# Recognition of a TonB C-terminal domain-containing protein by an antibody Fv

The target is a TonB C-terminal domain-containing protein from unclassified Arsenophonus: MQGGALNNDTSQIKVGEHKEGERYYSLLKQEIERHKMYPRQARKQRHRGRVLLQFNINADGSLYDAKIIRSSGFNTLDKAALMAIIKSRSIGPKPIHISSTMSTELEFKLDRN

The starting Fv: VH: EVQLVESGGGLVQPGGSLRLSCATSGFTFSDYWMSWVRQAPGKGLVWIGEVGQDGSTTNYTPSLKDQFTISRDNAKNTLYLQMNSLRAEDTAVYYCTRNPGERPVVPAYYFAYWGQGTLVTVSS VL: DIQMTQSPSSLSASVGDRVTITCRASQDDLGFLNWYQQKPGKAPKLLIYYADKLQSGVPSRFSGSGSGTDFTFTISSLQPEDIATYYCQQTYDLPVTFGQGTKLEIK

Predicted complex (target, then binder):
């Protein structure tokens, strides 16, 4: 084996791709969370819960086909979660090696008072 | 490229019936929910209702549902509005619209594509 | 049914003015609200969807904002071709409903 040869180990390539995918999903989750808004009516009625969403990611990073996989039990919270996806902007092109489908959970919780 | 062309409007007597057509082209018609919207002269817009992709699901503005029937023929790329028991207040321009379709962020009702409308006049 | 109330019902403004139209929903709307322009004898034209998203091909002088029950449509610098009636439209719940319209004229 020559000294200084390039590393051809596919395991190192797959680890690099995995870390890139995790960073992309994390940044996308942050973008979606940035647009999560607690509805006034839901807060006044003390509605809370988690909404499990699924959506697809285009090659340019724009989102499509958002749907609720698991409802919070409150229509207003579910629509607020969908609106967060609607308002999200592309964070950049989707890495080609990651799935075009993502699931994420948005939580609506109340402060103690 | 997306085209919606309404036809079948005209003068009709009170109590009469009329069927409007909306011929479509420039898109895969069967992939989209479709809507009808009307506008009386000098008045605002009123959503009549919608029909789903295969024609089996319809939703209507409740006050209009007994009078209007929305249907579609996917083989002909045509949307229909059957209007019955027409009254003077049904005088309006009738528009067909394409609901957001194939890959919306979510199912929603914003109407980017409209026909030019067809006038229905209900008068004795 | 969700009722949409626009104000004002009509207004006149000069070319270059900033124009603001408001739309109030009878119950909370979380941004499921659209804005249309309609010129006499023409079909409505979508300008803004989901409260603040600009439709493709629409000039950037048009914008929307708002949340809850109160929504605002703005023309940053009025142009002569902006003479029209403007409608808001909610898509939060069925049936779909429109505002009563705001007629905009140039002085």
């Amino acid at each position: 084996m020559q000294g200084g040869a390039l590393n051809n180990d596919t395991s190192q390539i797959k680890v690099g791709e995995h870390k890139e995918g995790e960073r992309y999903y994390s940044l996308l989750k942050q973008e979606i969370e940035r647009h999560k808004m607690y509805p006034r009516q839901a807060r006044k009625q003390r509605h809370r819960g988690r909404v499990l969403l699924q959506f697809n990611i285009n090659a340019d990073g724009s989102l499509y086909d958002a749907k609720i996989i698991r409802s919070s039990g409150f229509n207003t919270l579910d629509k607020a979660a969908l609106m967060a996806i609607i308002k999200s902007r592309s964070i950049g092109p989707k890495p080609i090696h990651i799935s075009s489908t993502m699931s994420t959970e948005l939580e609506f919780k109340l402060d103690r008072n | 490229e997306v085209q919606l062309v309404e036809s079948g409007g005209g003068l009709v007597q009170p109590g009469g019936s009329l069927r409007l057509s909306c011929a479509t082209s420039g898109f895969t018609f069967s992939d989209y929910w479709m809507s009808w919207v009307r506008q009386a002269p000098g008045k605002g817009l009123v959503w009549i209702g919608e029909v789903g992709q295969d024609g089996s699901t319809t939703n209507y503005t409740p006050s209009l549902k007994d009078q209007f029937t929305i249907s579609r023929d996917n083989a002909k790329n045509t949307l229909y509005l059957q209007m019955n028991s027409l009254r003077a207040e049904d005088t309006a321009v009738y528009y067909c619209t394409r609901n957001p379709g194939e890959r919306p962020v979510v199912p929603a009702y914003y109407f980017a594509y409209w026909g030019q409308g067809t006038l229905v006049t209900v008068s004795s | 049914d969700i009722q949409m109330t626009q104000s004002p019902s009509s207004l006149s403004a000069s070319v270059g003015d900033r124009v603001t139209i408001t739309c109030r929903a009878s119950q909370d709307d979380l941004g499921f609200l659209n804005w249309y322009q309609q010129k006499p004898g023409k079909a409505p034209k979508l300008l803004i969807y989901y409260a603040d998203k600009l439709q493709s091909g629409v000039p950037s002088r048009f914008s929307g904002s708002g949340s809850g029950t109160d929504f605002t449509f703005t023309i940053s610098s009025l142009q002569p071709e902006d003479i029209a009636t403007y409608y808001c439209q909610q898509t939060y719940d069925l049936p779909v409903t429109f505002g009563q319209g705001t007629k905009l004229e140039i002085k």

All structures and binding effects described here are computed predictions, not laboratory measurements.

## The heavy-chain CDR3 and the light-chain loops

The first candidate carries H:G101T and H:V105L (H: and L: mark the binder's heavy and light chains, each numbered sequentially; target residues have no prefix). Predicted binding improves over the start. Neither new residue holds a steady contact, where H:V105 grazed D65 and A66, and L:L30 loses its packing on T76. The contacts leave the gain unexplained. This candidate becomes the working design.

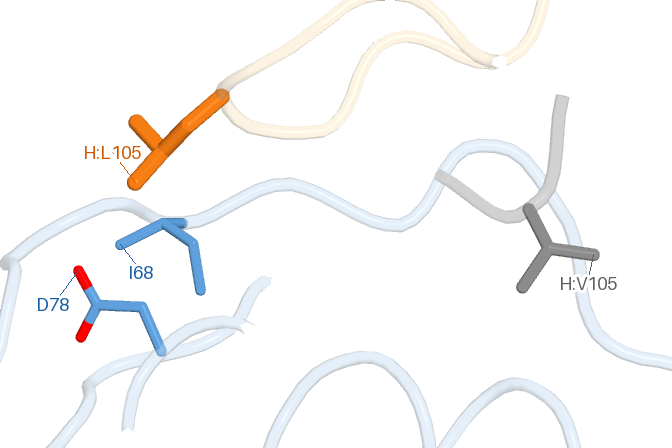
H:V105L near I68 and D78, with the old binder laid onto the new pose, the old side chain gray, the new one orange and target residues blue. Dashes in these pictures mark polar contacts in a single prediction; the text goes by what most predictions agree on, which may be fewer bonds.

The binder with L:Y50W and L:D93E is predicted to be far weaker than the working design. L:Y50 rests on I86 and makes a backbone hydrogen bond to K87, while L:D93 forms a salt bridge with K79. The candidate has no reliable pose. Both replacements keep their chemical class but add size, which either site may resist.

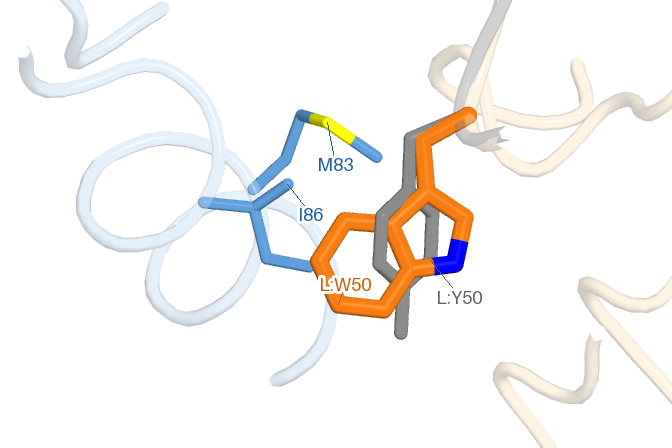
L:Y50W beside M83 and I86, laid onto the earlier pose.

The H:R103Y and H:L105Y variant is expected to lose affinity. The pose shifts, position 103 trades a glancing contact with D65 for one with K67, and H:Y105 packs against I68. The added packing apparently fails to offset the lost charge or the rearrangement.

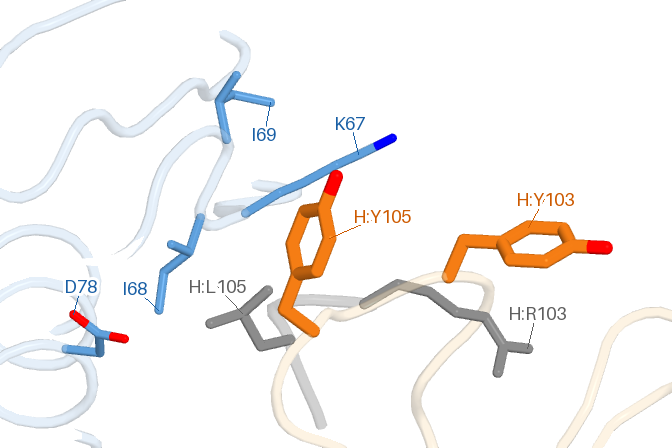
H:R103Y and H:L105Y with K67, I68, I69 and D78.

Under L:L30F alone, modelled affinity drops sharply. The leucine lies against P39, K79 and A80, whereas the phenylalanine variant cannot be placed with confidence. A rigid ring probably fits this spot less well than a smaller, branched side chain.

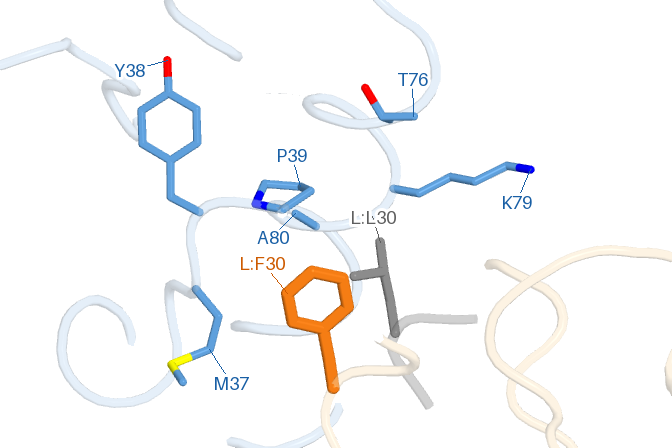
L:L30F near P39, T76, K79 and A80.

Together, H:L105M, L:L30H, L:Y50S and L:Y92L appear to compromise predicted binding severely. H:L105 has no steady contact to lose, but the other replacements alter the leucine on P39, K79 and A80, the ring on I86, and L:Y92, which hydrogen-bonds to T76 and lies along K79. No dependable pose emerges, and the cost cannot be divided among the four.

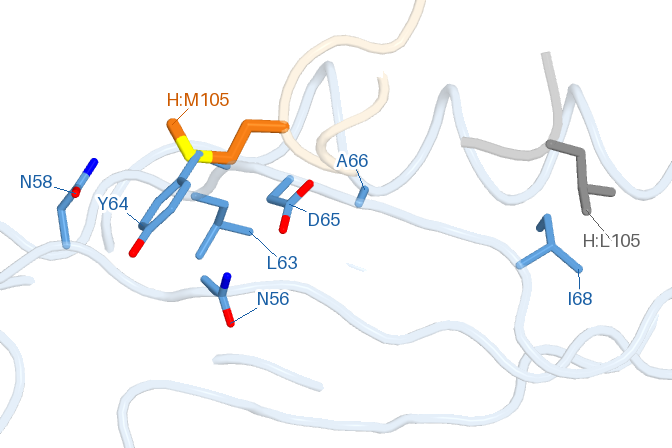
H:L105M near D65, A66 and I68, laid onto the earlier pose.

With H:R103N, L:G31S, L:F32Y and L:Y92H, computed binding comes out far weaker. H:R103 and L:G31 only brush D65 and M83, respectively, while L:F32 covers K79 and M83 and L:Y92 also flanks K79. Making those two rings more polar may spoil their packing, though the candidate's pose is too uncertain to tell.

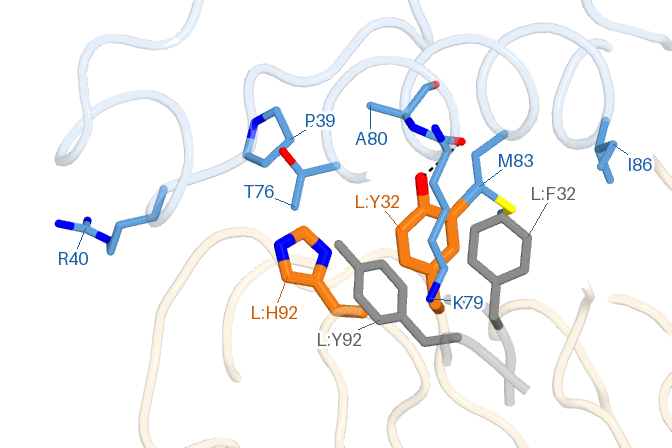
L:F32Y and L:Y92H around T76, K79, M83 and I86.

## The base of the heavy-chain CDR3 and the surroundings of K79

For H:N99D, the prediction is improved binding. Neither asparagine nor aspartate touches the target steadily, so the effect seems indirect, perhaps through loop shape or charge. The pose shifts: H:T101 packs against K67, H:E102 gains a backbone hydrogen bond to it, and H:L105 reaches R70. Meanwhile L:L30 leaves P39 and A80, and L:Y50 loses its bond to K87. The replacement is carried forward.

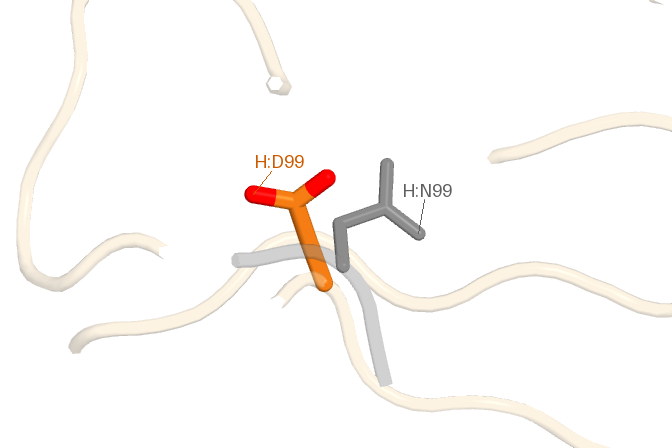
H:N99D, with the old binder laid onto the new pose and no target residue close enough to draw.

A binder with L:F32Q and L:Y92D is modelled as much weaker than the working design. L:F32 now spans K79, L82 and M83, and L:Y92 lies on K79 with a backbone hydrogen bond to N75. The candidate finds no convincing pose. Although aspartate could pair with lysine, the hydrocarbon stem of K79 may be better served by rings.

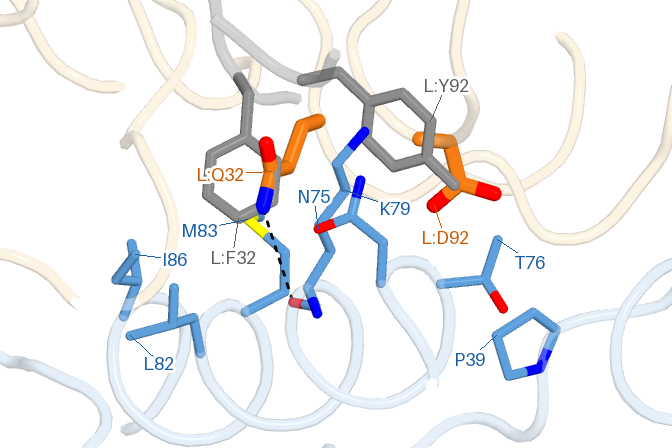
L:F32Q and L:Y92D with N75, K79, L82 and M83.

The variant combining H:R103W, H:L105Q, L:F32M and L:Y92W is expected to lose much of its affinity. H:R103 merely grazes K67, but H:L105 now packs along I68, I69, R70 and S71 and bonds backbone to backbone with I68. Glutamine may suit that strand poorly, and both rings beside K79 change too. Without a trustworthy pose, the cause stays open.

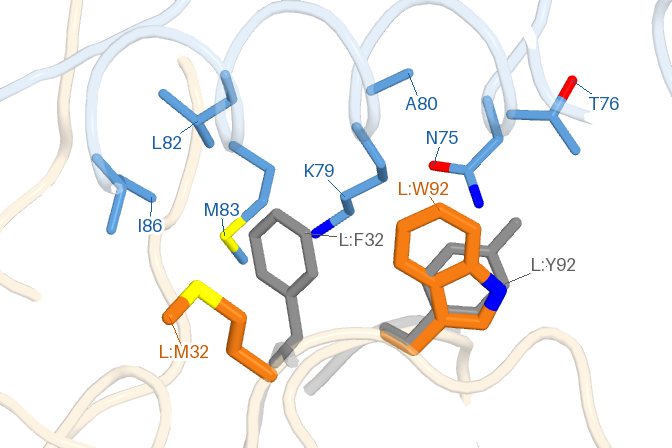
L:F32M and L:Y92W near T76, K79, L82 and M83, laid onto the earlier pose.

Under H:Y109L and L:T91S, predicted affinity goes up. H:L109 brushes K79, where the tyrosine had no steady contact, and L:S91 keeps the backbone hydrogen bond to K79. L:L30 gains packing on K79 and A80 and L:Y92 a hydrogen bond to T76, while H:L105 leaves S71. Smaller side chains may let the target helix settle closer. Both join the working design.

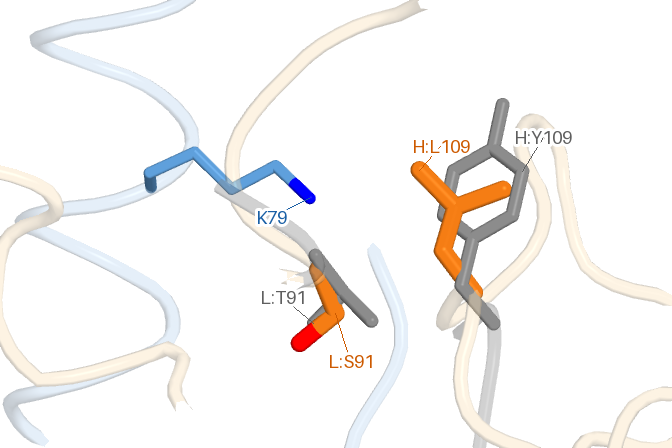
H:Y109L and L:T91S beside K79.

In the model, H:E102K, H:L105I, L:L30G and L:F32H appear to damage binding heavily. The candidate cannot be positioned reliably. Glycine removes the side chain lying on K79 and A80, and histidine brings polarity to L82, M83 and I86. Lysine puts a like charge near K67, and isoleucine reshapes the residue on I68 and R70. Any of these could contribute.

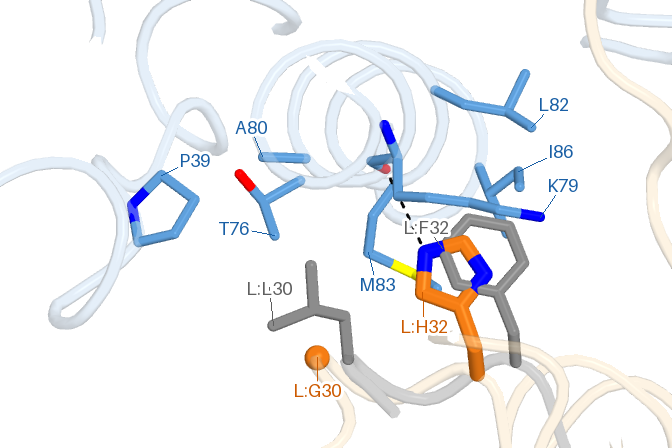
L:L30G and L:F32H facing K79, A80, L82, M83 and I86.

## The rim and the target strand

With H:G52S and L:D93S, predicted binding comes out about equal, and neither replacement is kept. Position 52 has no steady contact, and position 93 only skims N75, before and after. The starting salt bridge from L:D93 to K79 is already absent, which may explain why the charge seems dispensable.

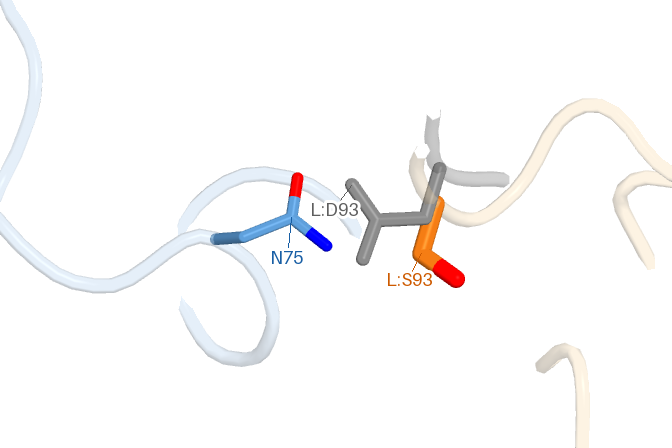
L:D93S beside N75.

For H:P100A, H:P104S, H:A108T and L:D29I, the computed verdict is improved binding. Only H:S104 makes steady contact, packing on K67, which the proline just grazed. Elsewhere, H:T101 trades packing on K67 for a hydrogen bond to D65, H:V106 takes over packing on I68 from H:L105, and L:L30 moves from A80 to M83. Removing two prolines may let the loop follow the strand, but no replacement is tested alone. All four are carried forward.

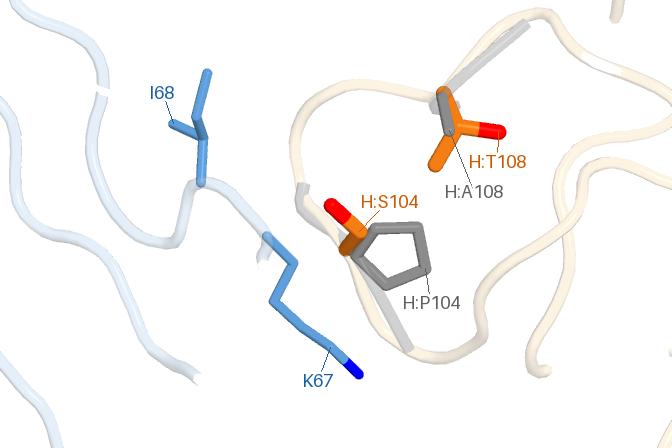
H:P104S and H:A108T with K67 and I68.

## The light chain along the target helix

The binder with L:G31S and L:Y92I is predicted to be far weaker. Serine packs on M83, which glycine hardly reached, and adds a hydrogen bond to K87. Isoleucine keeps the packing on K79 and the backbone bond to N75, but loses the one to K79. The new contacts may not repay the loss of that bond, the ring or glycine's backbone freedom.

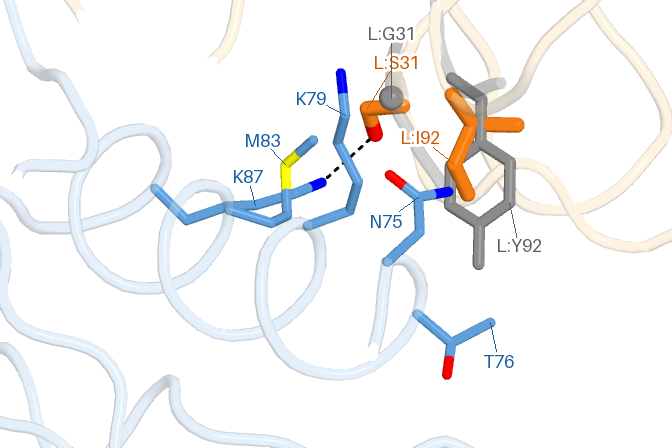
L:G31S and L:Y92I with N75, K79, M83 and K87.

The L:Y50F variant is expected to lose affinity. Both rings pack against I86, so the contacts do not explain the loss. The only chemical difference is the hydroxyl, which may help through solvation or by steadying the binder's loops.

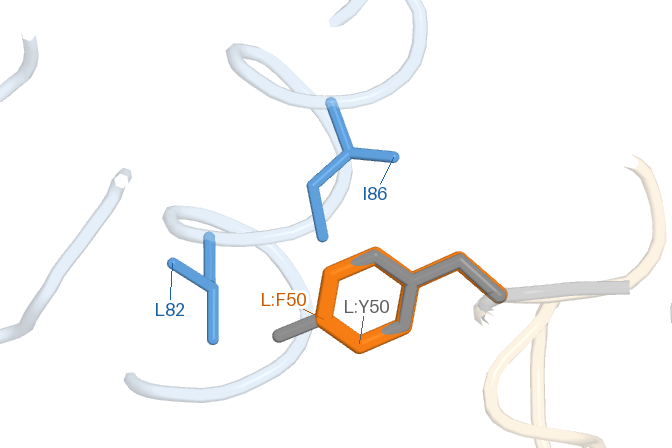
L:Y50F near L82 and I86.

Under L:L30F and L:Y50F together, modelled affinity falls steeply. L:F50 still meets I86, but L:F30 gives up the leucine's packing on K79 and M83 and only grazes P39. L:F32 loses L82 and I86, and H:T101 its bond to D65, although H:L105 gains S71. The loss exceeds that of L:Y50F alone, again suggesting that a ring fits poorly at position 30.

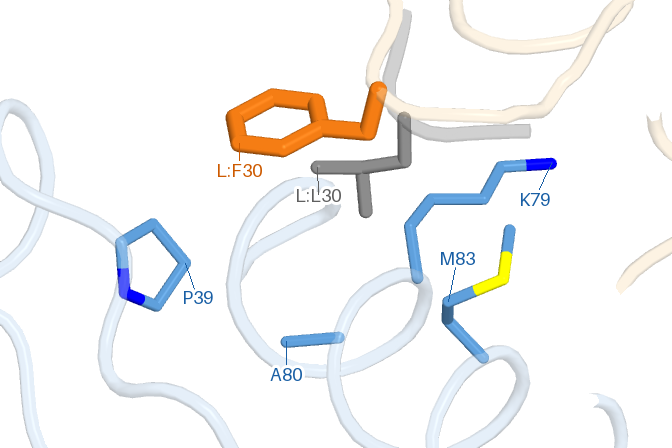
L:L30F near P39, K79, A80 and M83.

## What the target asks of a binder

The best design carries H:N99D, H:P100A, H:G101T, H:P104S, H:V105L, H:A108T, H:Y109L, L:D29I and L:T91S. Its interface is modelled with confidence, and it is predicted to bind far better than the start.

Its sequence: VH: EVQLVESGGGLVQPGGSLRLSCATSGFTFSDYWMSWVRQAPGKGLVWIGEVGQDGSTTNYTPSLKDQFTISRDNAKNTLYLQMNSLRAEDTAVYYCTRDATERSLVPTLYFAYWGQGTLVTVSS VL: DIQMTQSPSSLSASVGDRVTITCRASQDILGFLNWYQQKPGKAPKLLIYYADKLQSGVPSRFSGSGSGTDFTFTISSLQPEDIATYYCQQSYDLPVTFGQGTKLEIK

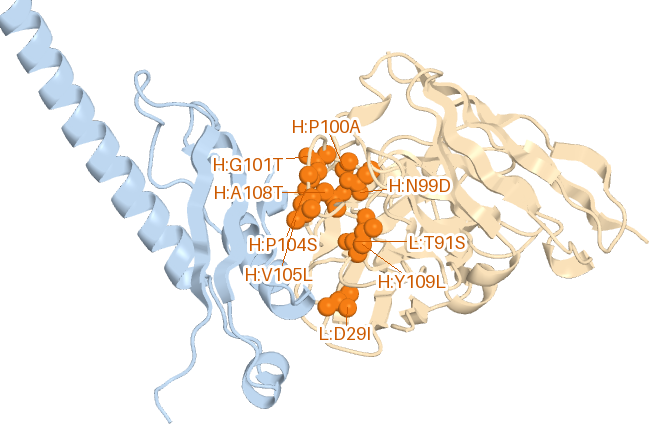
The whole final complex, with the target pale blue, the binder pale orange and side chains that differ from the start as orange spheres.

On the target helix, the predictions favor leucine at L:30 against K79 and M83, phenylalanine at L:32 across K79, L82, M83 and I86, and tyrosines at L:50 on I86 and at L:92 on K79. Backbone hydrogen bonds from L:S91 and L:Y92 also hold K79.

Along the strand, they favor a heavy-chain loop with small polar residues, H:T101 bonding to D65 and K67 and H:S104 resting on K67, plus a backbone bond from H:E102 to K67. Aliphatic residues follow: H:L105 pairs with the I68 backbone and covers I69 and R70, while H:V106 covers I68. Aspartate at H:99 helps without steady contact.

The predictions argue most directly against phenylalanine at L:30 or L:50. Every candidate that alters L:F32 or L:Y92 also fares far worse, though always alongside other replacements. The favored course is to preserve these four light-chain side chains and refine the heavy-chain loop beside them.